Substitutions in a nanobody designed against ArsR

The starting design was a nanobody that lay against the regulatory protein ArsR from Candidatus Moranbacteria, using framework residues as well as its CDR loops. All structures and binding effects described here were computed, and only experiments could confirm them.

Target sequence: MIDLCNFLKIISDKNRLKIICLLGNESLCVCKIFKSLNLSQKLTSHHLGQLKKAGILERKKRGSFAYYNLNKKILKEKSKLLNQLTR

Starting nanobody: QVQLQESGGGLVQAGGSLRLSCAVSGSLSGIRAVGWYRQAPGKQREFVASIFRRGRRIYRDSVKGRFTISRDNAKNTVYLQMNSLKPEDTAVYYCNAEVRESSGRIDIEHYWGQGTQVTVSS

Predicted starting complex, target first:
């Protein structure tokens, strides 16, 4: 469960958790993310980078903008591991 | 290939309300999101609110609880109900459509209306 522990550490940050909740099933450009969360662009980019490095987010260039979305496969895998803790 | 026509701007006292409308016409099948941005004099155009095809609504933090974005599919119109207006809300409000193009390598195009002025006096 080392991978689960690392995942939980990454998502325990308030701002990173807010980003995950904001994205949901949508792909959002960085401008919508930081304005919706009232964070600086620099702080938002830092958190997006941390989440992307952990595999929690995917980044795609769409036109001249960078868009982010959740990696549903990784989140499903971590959800399965969490469910095993209560069985 | 998408045209956007804003209406509903005007002058209002602080604490008042306005309802902006954005009529959407043209090639509608590729639209993924319609929303509102605003630009005050000397400032960059900034996100206000969006409604996605799937119904998800996202707001700039400073307008949460005061503004509501909605859509009337029968009229192909997106609304921004603005309540409890503040002088800080004074800006030109632009409707924006994000359209996924089916051809070429460009995935998303942005279309803009001409803007409608909202002025909130104290």
């Amino acid at each position: 469960m080392i991978d689960l522990c690392n995942f939980l550490k990454i998502i325990s940050d308030k701002n990173r958790l807010k980003i995950i909740c904001l994205l949901g099933n949508e792909s959002l450009c960085v401008c919508k993310i930081f304005k919706s969360l009232n964070l600086s662009q620099k702080l938002t980019s830092h958190h997006l980078g941390q989440l992307k490095k952990a595999g929690i987010l995917e980044r795609k260039k769409r036109g001249s903008f960078a868009y982010y979305n959740l990696n549903k496969k990784i989140l499903k895998e971590k959800s399965k591991l969490l469910n095993q803790l209560t069985r | 290939q998408v045209q956007l026509q804003e209406s509903g701007g005007g002058l209002v006292q602080a604490g008042g309300s306005l309802r902006l409308s954005c009529a959407v016409s043209g090639s509608l099948s590729g639209i993924r999101a319609v929303g509102w941005y605003r630009q005050a004099p000397g400032k960059q155009r900034e996100f206000v609110a969006s409604i996605f095809r799937r119904g998800r609504r996202i707001y700039r933090d400073s307008v949460k609880g005061r503004f509501t974005i909605s859509r009337d599919n029968a009229k192909n119109t997106v609304y921004l109900q603005m309540n409890s207006l503040k002088p800080e809300d004074t800006a030109v409000y632009y409707c924006n459509a994000e359209v996924r193009e089916s051809s070429g390598r460009i995935d998303i195009e942005h279309y803009w209306g001409q803007g409608t002025q909202v002025t909130v006096s104290s």

Numbering is sequential along each chain and follows no antibody scheme. The nanobody's Phe47, Ser50 and Glu98 surrounded target Lys32, while its Glu46 paired with target Lys35. In CDR2, Phe52 and Ile58 rested on target Leu28, and Arg56 hydrogen-bonded to the target backbone from Cys21 to Leu23. CDR3 reached strands carrying target Arg62, Phe65 and Tyr67.

Trial 1, Glu98Met in CDR3, was computed to be unfavorable. The glutamate had made a salt bridge with target Lys32 and a hydrogen bond to target Tyr67. The variant could not be placed reliably, probably because methionine offers similar reach without the carboxylate those partners need.

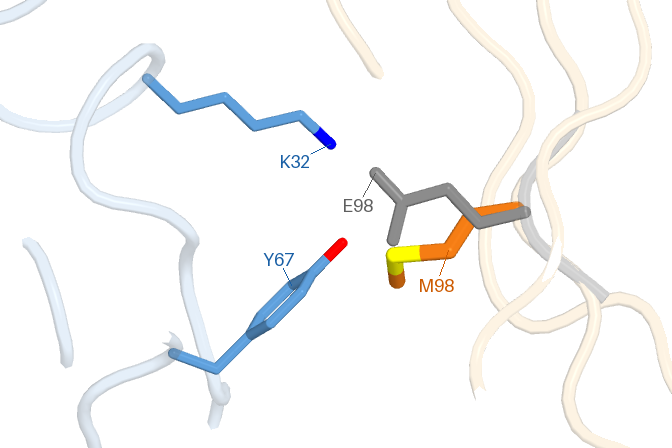
Glu98Met laid onto the earlier pose, with the old side chain gray, the new one orange, and target Lys32 and Tyr67 blue. Here and below, any dashes link polar atoms that lie close in one sampled model; only those that persist from model to model count as bonds in the text.

Trial 2 combined Ser50Lys, Phe52Ser and Arg54Pro in CDR2, and was also predicted to be unfavorable. No convincing complex emerged. Ser50 had hydrogen-bonded to target Lys32, Phe52 had covered target Glu26 and Leu28, and Arg54 had only grazed the surface. Placing lysine beside lysine or removing the aromatic ring could each explain the result.

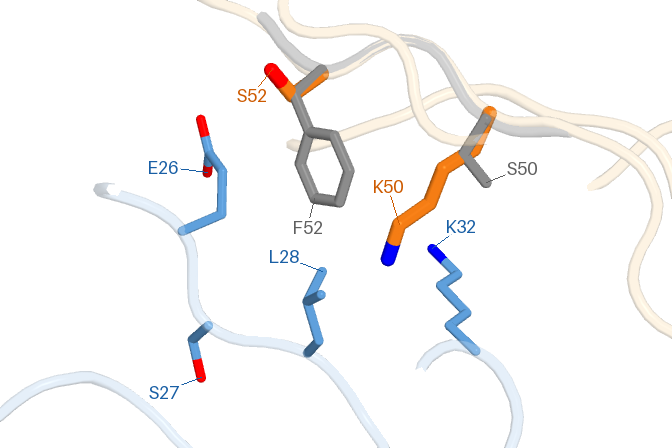
Phe52Ser and Ser50Lys laid onto the earlier pose, with target Glu26, Leu28 and Lys32.

Trial 3 made Gly104Ser, Glu109Asp and His110Asn in CDR3, a set computed to be favorable that gave the new working design. Asn110 kept the histidine's packing against target Phe65 and its hydrogen bond to target Tyr67, while positions 104 and 109 had no lasting contact before or after. Framework Tyr37 gained contact with target Cys31, but nothing singled out the responsible substitution.

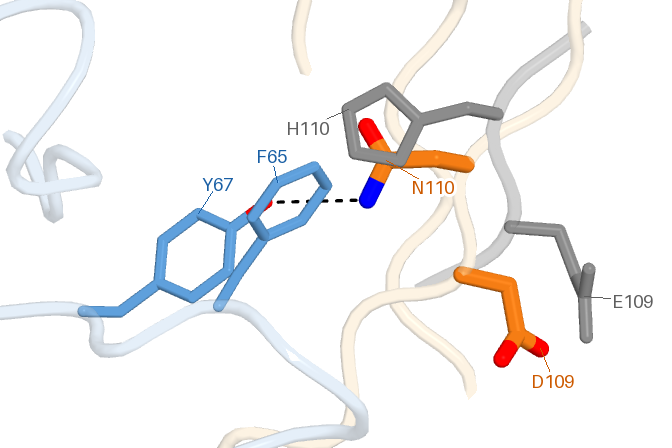
His110Asn and Glu109Asp, with target Phe65 and Tyr67.

In trial 4, Ile106Leu was computed to be strongly favorable and was carried forward. The CDR3 isoleucine had touched only target Lys60, whereas leucine lay across the target strands at Glu58, Arg59, Lys60, Tyr67, Tyr68 and Asn69. The nanobody's Arg105 gained backbone hydrogen bonds with target Asn25 and Ser27, and its Arg54 a salt bridge with target Glu26. Moving the side-chain branch one carbon outward apparently let the loop settle more closely.

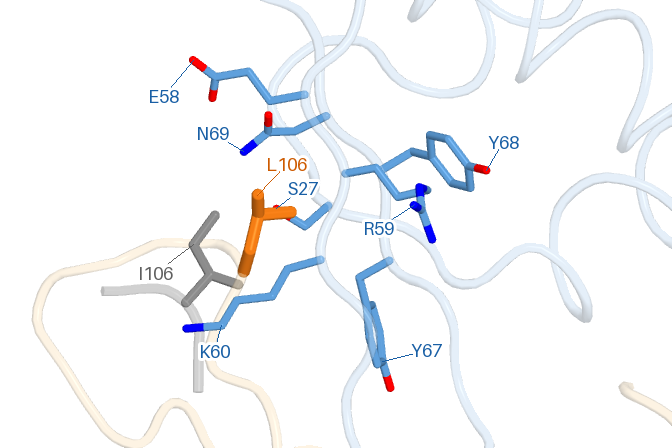
Ile106Leu, with target Glu58 to Lys60 and Tyr67 to Asn69.

For trial 5, Ser50Thr, Arg105Lys and Asp107His, the prediction was strongly unfavorable. Thr50 still bonded to target Lys32, but Lys105 lost the arginine's contacts with target Asn25, Ser27 and Asn69. Asp107 had formed salt bridges with target Lys60 and Arg62, and histidine merely brushed the latter. Packing against target Ser27, Cys31 and Lys35 also went, suggesting that the CDR3 losses unsettled the wider interface.

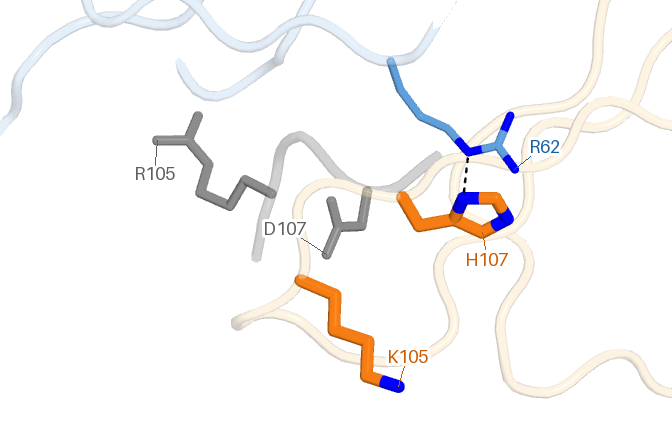
Arg105Lys and Asp107His with target Arg62, the old binder laid onto the new pose.

Trial 6 introduced Phe52Met, Tyr59Arg and Glu101Asp, together computed to be markedly unfavorable. Met52 still lay against target Glu26 and Leu28, Arg59 kept its main-chain bond to target Ser36, and position 101 lost only a glancing contact with target Arg62. The cost may have been indirect, since the nanobody's Arg32 and Arg54 lost their salt bridges to target Glu26, and its Arg105 the bond to target Asn25.

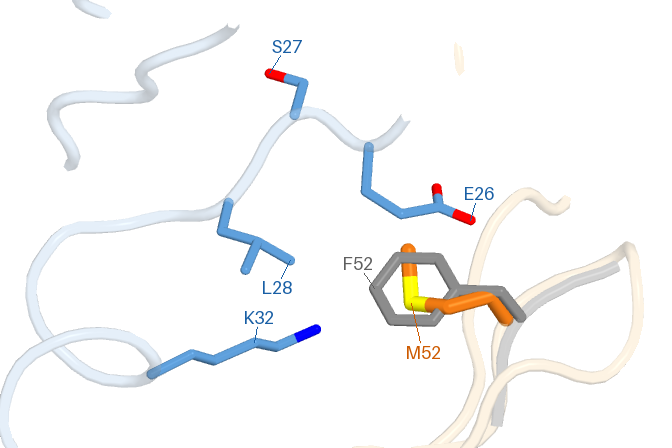
Phe52Met, with target Glu26, Ser27, Leu28 and Lys32.

Phe52Tyr, Ser102Gly and Arg105Pro, in trial 7, were computed to be about neutral and were not kept. Tyrosine preserved the ring's packing and added a hydrogen bond to target Lys32. Proline retained the backbone bond to target Ser27 but gave up target Asn25 and Asn69, and position 102 stayed free. A gain and a loss may have cancelled.

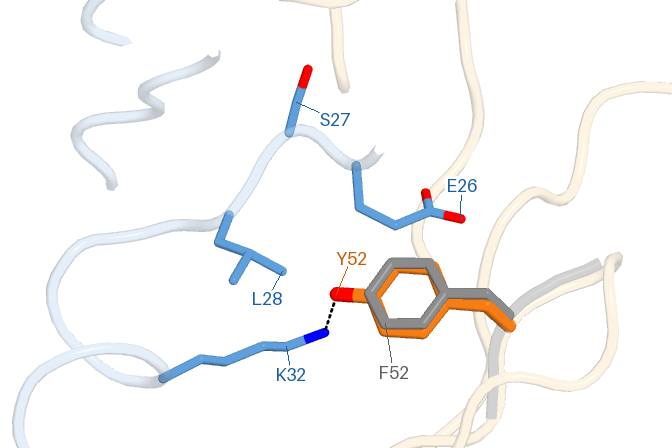
Phe52Tyr, with target Glu26, Ser27, Leu28 and Lys32.

Trial 8 joined Phe52Tyr to Arg54Phe and Arg105Gln, with an essentially neutral prediction that left the working design in place. Tyr52 again bonded to target Lys32, while Phe54 forfeited the salt bridge to target Glu26. Gln105 preserved the bonds to target Asn25 and Ser27 and hydrogen-bonded to target Asn69, so that site did not seem to require a positive charge.

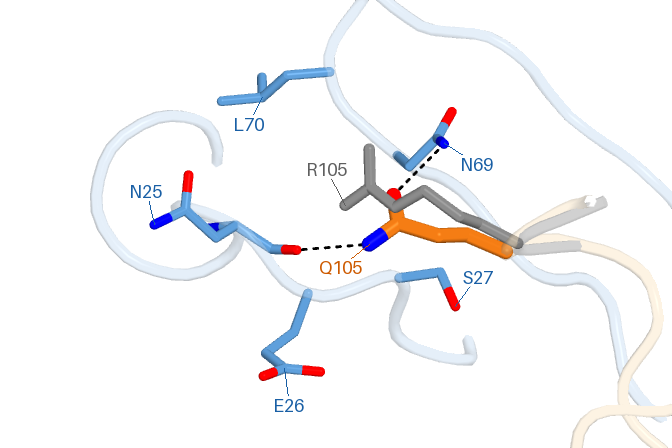
Arg105Gln, with target Asn25, Ser27 and Asn69.

Trial 9, comprising Ser103Asp, Arg105Tyr and Leu106Phe, was computed to be strongly unfavorable. The model found no dependable placement. Ser103 had made no persistent contact, so suspicion fell on the new rings, which may have been too bulky where Arg105 met target Asn25 and Ser27 and Leu106 fitted against the strands.

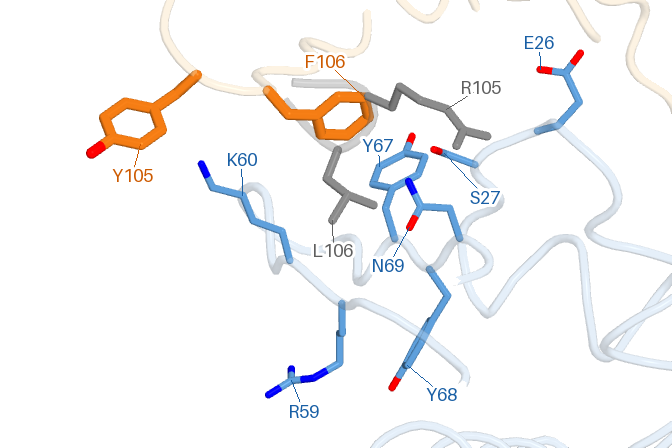
Leu106Phe and Arg105Tyr laid onto the earlier pose, with target Ser27, Lys60, Tyr67 and Asn69.

The calculation for trial 10, Arg54Lys, Arg56Ser and Leu106Asp, was likewise very unfavorable. With the pose uncertain, I could only reason from the old contacts. Serine was probably too short to replace Arg56 at the backbone of target Leu22 and Leu23, and aspartate would put a charge into leucine's packing site, near target Glu58.

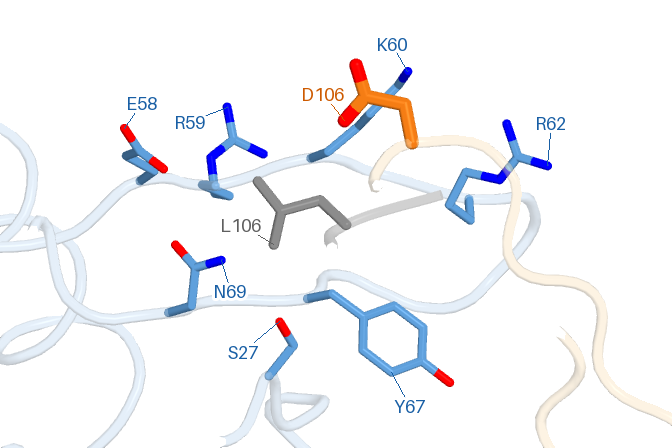
Leu106Asp laid onto the earlier pose, with target Glu58, Lys60, Tyr67 and Asn69.

Trial 11 brought together Arg32Gly, Phe52Tyr and Ser102Gly, which were computed to be favorable and entered the working design. Glycine in CDR1 surrendered a salt bridge with target Glu26 and contacts with target Ser27. Tyr52 added its bond to target Lys32, the nanobody's Arg56 regained the backbone of target Cys21, and position 102 remained unengaged. The hydroxyl plausibly helped, although earlier combinations containing it had been neutral and it was never tested alone.

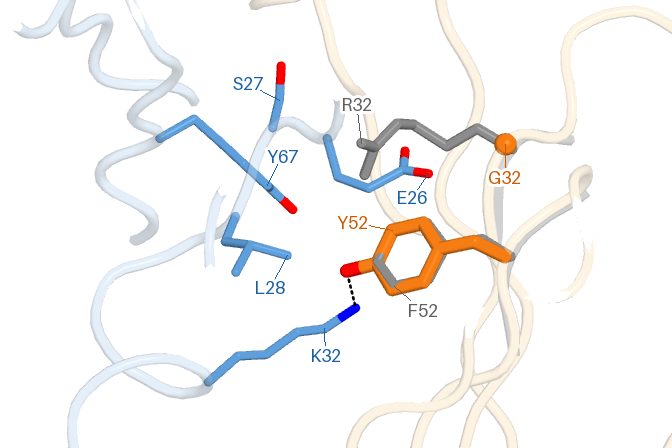
Phe52Tyr and Arg32Gly, with target Glu26, Ser27, Leu28 and Lys32.

Arg105Ser alone, in trial 12, made no appreciable computed difference and was not adopted. Serine lost the bond to target Asn25 but kept the backbone bond to target Ser27 and added side-chain bonds to target Ser27 and Asn69. A small polar residue could apparently stand in for arginine.

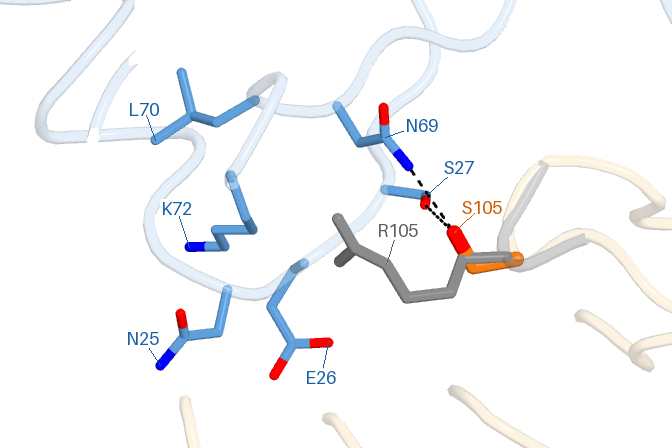
Arg105Ser, with target Asn25, Ser27 and Asn69.

Trial 13 tested Tyr52Phe, Glu101Leu and Asn110His, and the computed effect was unfavorable. Phe52 lost the bond to target Lys32, while His110 still engaged target Phe65 and Tyr67. Leu101 leaned on target Arg62, which lost its salbridge partner Asp107 on the nanobody, and the nanobody's Ile58 slipped off target Leu22. The result was consistent with a useful hydroxyl at position 52, though the other losses could matter as much.

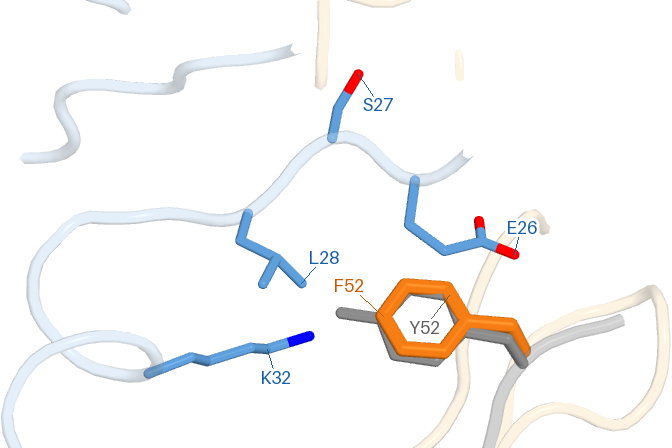
Tyr52Phe, with target Glu26, Ser27, Leu28 and Lys32.

In trial 14, Arg56Val, Ile58His and Leu106Ile were computed to be highly unfavorable. The complex was poorly defined, and each change was suspect. Valine could not supply arginine's bonds to the target backbone, histidine brought polarity to target Leu22 and Leu28, and isoleucine reversed the substitution of trial 4.

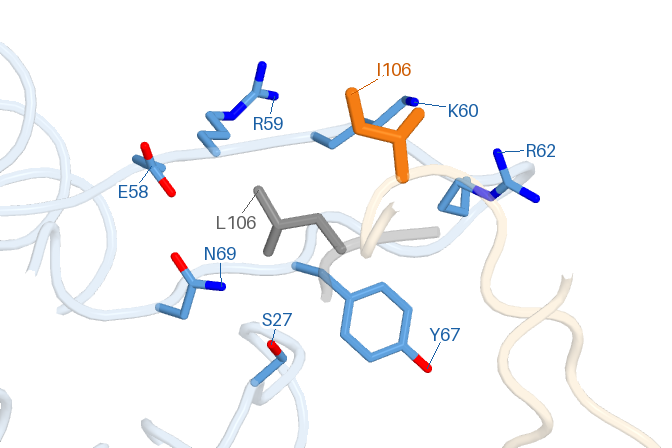
Leu106Ile laid onto the earlier pose, with target Glu58, Lys60, Tyr67 and Asn69.

Trial 15 made only Ile58Ser, and the prediction was strongly unfavorable. This CDR2 isoleucine had nestled against target Leu22 and Leu28, and without it the nanobody found no reliable pose. A small polar side chain presumably left that hydrophobic patch uncovered.

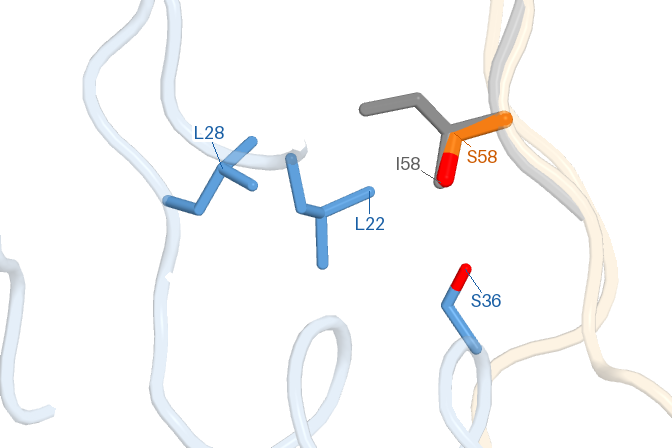
Ile58Ser laid onto the earlier pose, with target Leu22, Leu28 and Ser36.

Asn110Tyr, in trial 16, was computed to be very unfavorable. Asparagine had rested against target Phe65 while bonding to target Tyr67, and the variant gave no trustworthy arrangement. Since histidine had also made those contacts, tyrosine was probably too large for the site.

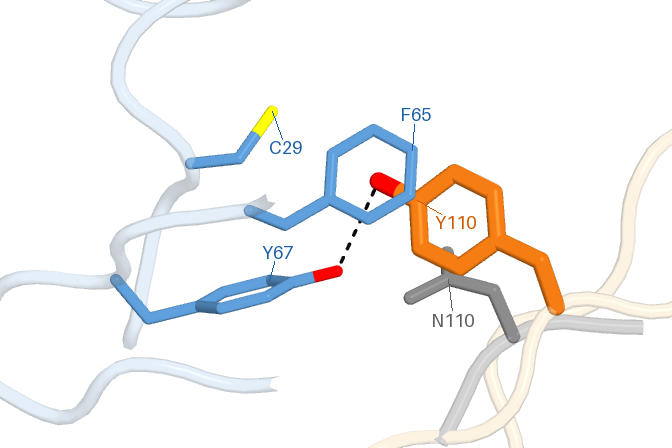
Asn110Tyr, with target Cys29, Phe65 and Tyr67.

Trial 17, Ile108Tyr, also gave a strongly unfavorable prediction. Isoleucine had lain against target Tyr67 and bonded through its backbone to target Arg62. Tyrosine held neither contact, and neighboring Asp107 lost its salbridge to that arginine. The larger ring seemed to dislodge this stretch of CDR3, and new packing between the nanobody's Arg56 and target Glu26 did not compensate.

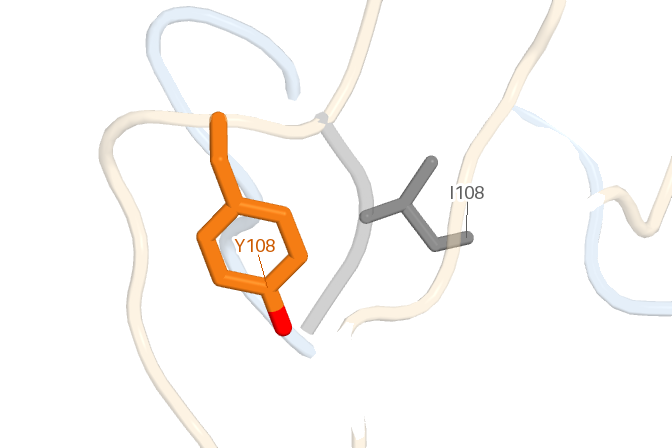
Ile108Tyr, with the old binder laid onto the new pose.

Trial 18 combined Ser50Asp, Leu106Ile and Asp107Glu, and was computed to be markedly unfavorable. No clear pose was available to interpret. Isoleucine at 106 was already disfavored and might suffice as an explanation. Whether Asp50 could pair with target Lys32, or the longer Glu107 with target Lys60 and Arg62, remained open.

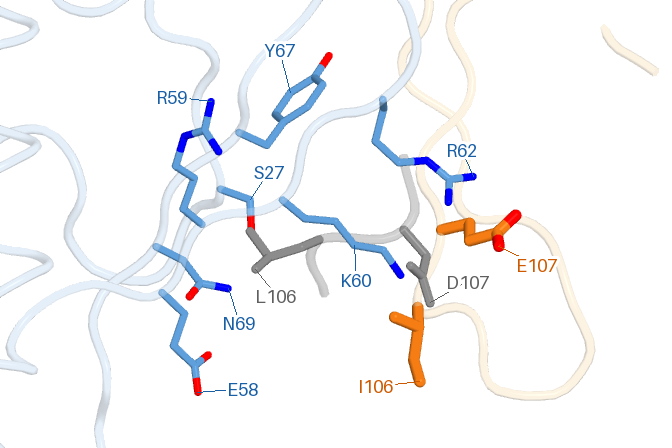
Leu106Ile and Asp107Glu laid onto the earlier pose, with target Lys60, Arg62 and Tyr67.

For trial 19, Ile58Asp, Asp107Tyr and Ile108Trp, the computed outcome was strongly unfavorable. The nanobody's position was again unresolved. The set put a charge where target Leu22 and Leu28 had been covered, removed the acidic partner of target Lys60 and Arg62, and enlarged position 108, any of which could have contributed.

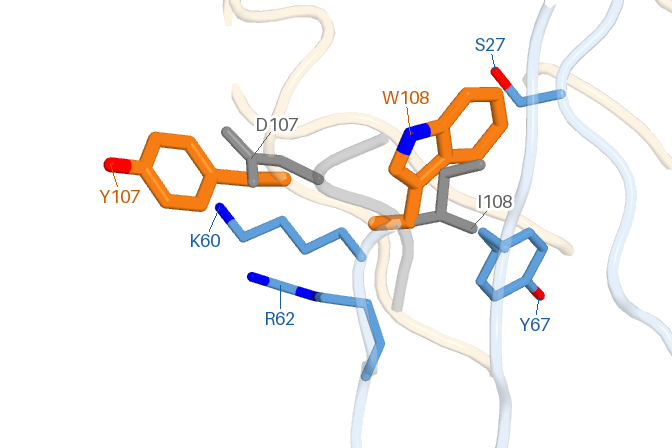
Ile108Trp and Asp107Tyr laid onto the earlier pose, with target Lys60, Arg62 and Tyr67.

The best design overall was that of trial 11, carrying Arg32Gly, Phe52Tyr, Ser102Gly, Gly104Ser, Ile106Leu, Glu109Asp and His110Asn. It was computed to be far more favorable than the start, and its interface was predicted with confidence.

Final nanobody: QVQLQESGGGLVQAGGSLRLSCAVSGSLSGIGAVGWYRQAPGKQREFVASIYRRGRRIYRDSVKGRFTISRDNAKNTVYLQMNSLKPEDTAVYYCNAEVREGSSRLDIDNYWGQGTQVTVSS

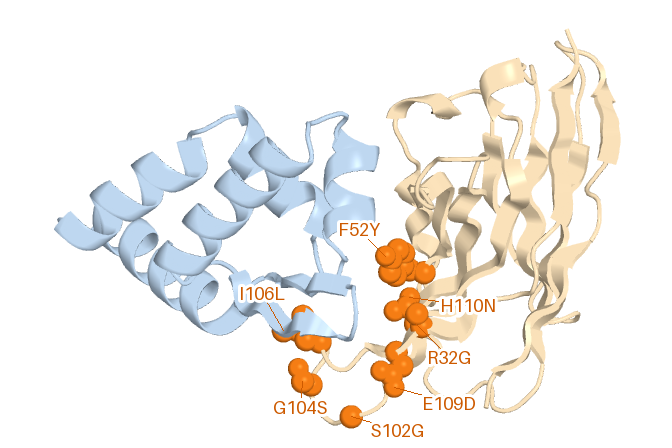
The final complex, with the target pale blue, the nanobody pale orange and the side chains that differ from the start as orange spheres.

For this target, the predictions favored closely fitted aliphatic side chains on the binder: leucine at 106 across the strands, isoleucine at 58 on target Leu22 and Leu28, and isoleucine at 108 against target Tyr67. Single substitutions supported each of these, as well as glutamate at 98 opposite target Lys32. With less direct evidence, they favored the binder's Ser50 and Tyr52 as further partners for that lysine, Arg56 for the target backbone, Asp107 for target Lys60 and Arg62, and a compact polar residue at 110. Framework contacts around target Lys35 and Ser36 persisted in the final design, while binder position 105 tolerated several side chains and the CDR1 arginine could be spared in the combination tried. The predictions argued against isoleucine at 106, polar residues at 58, tyrosine-sized rings at 108 or 110, and removing the acids that faced the target's basic side chains.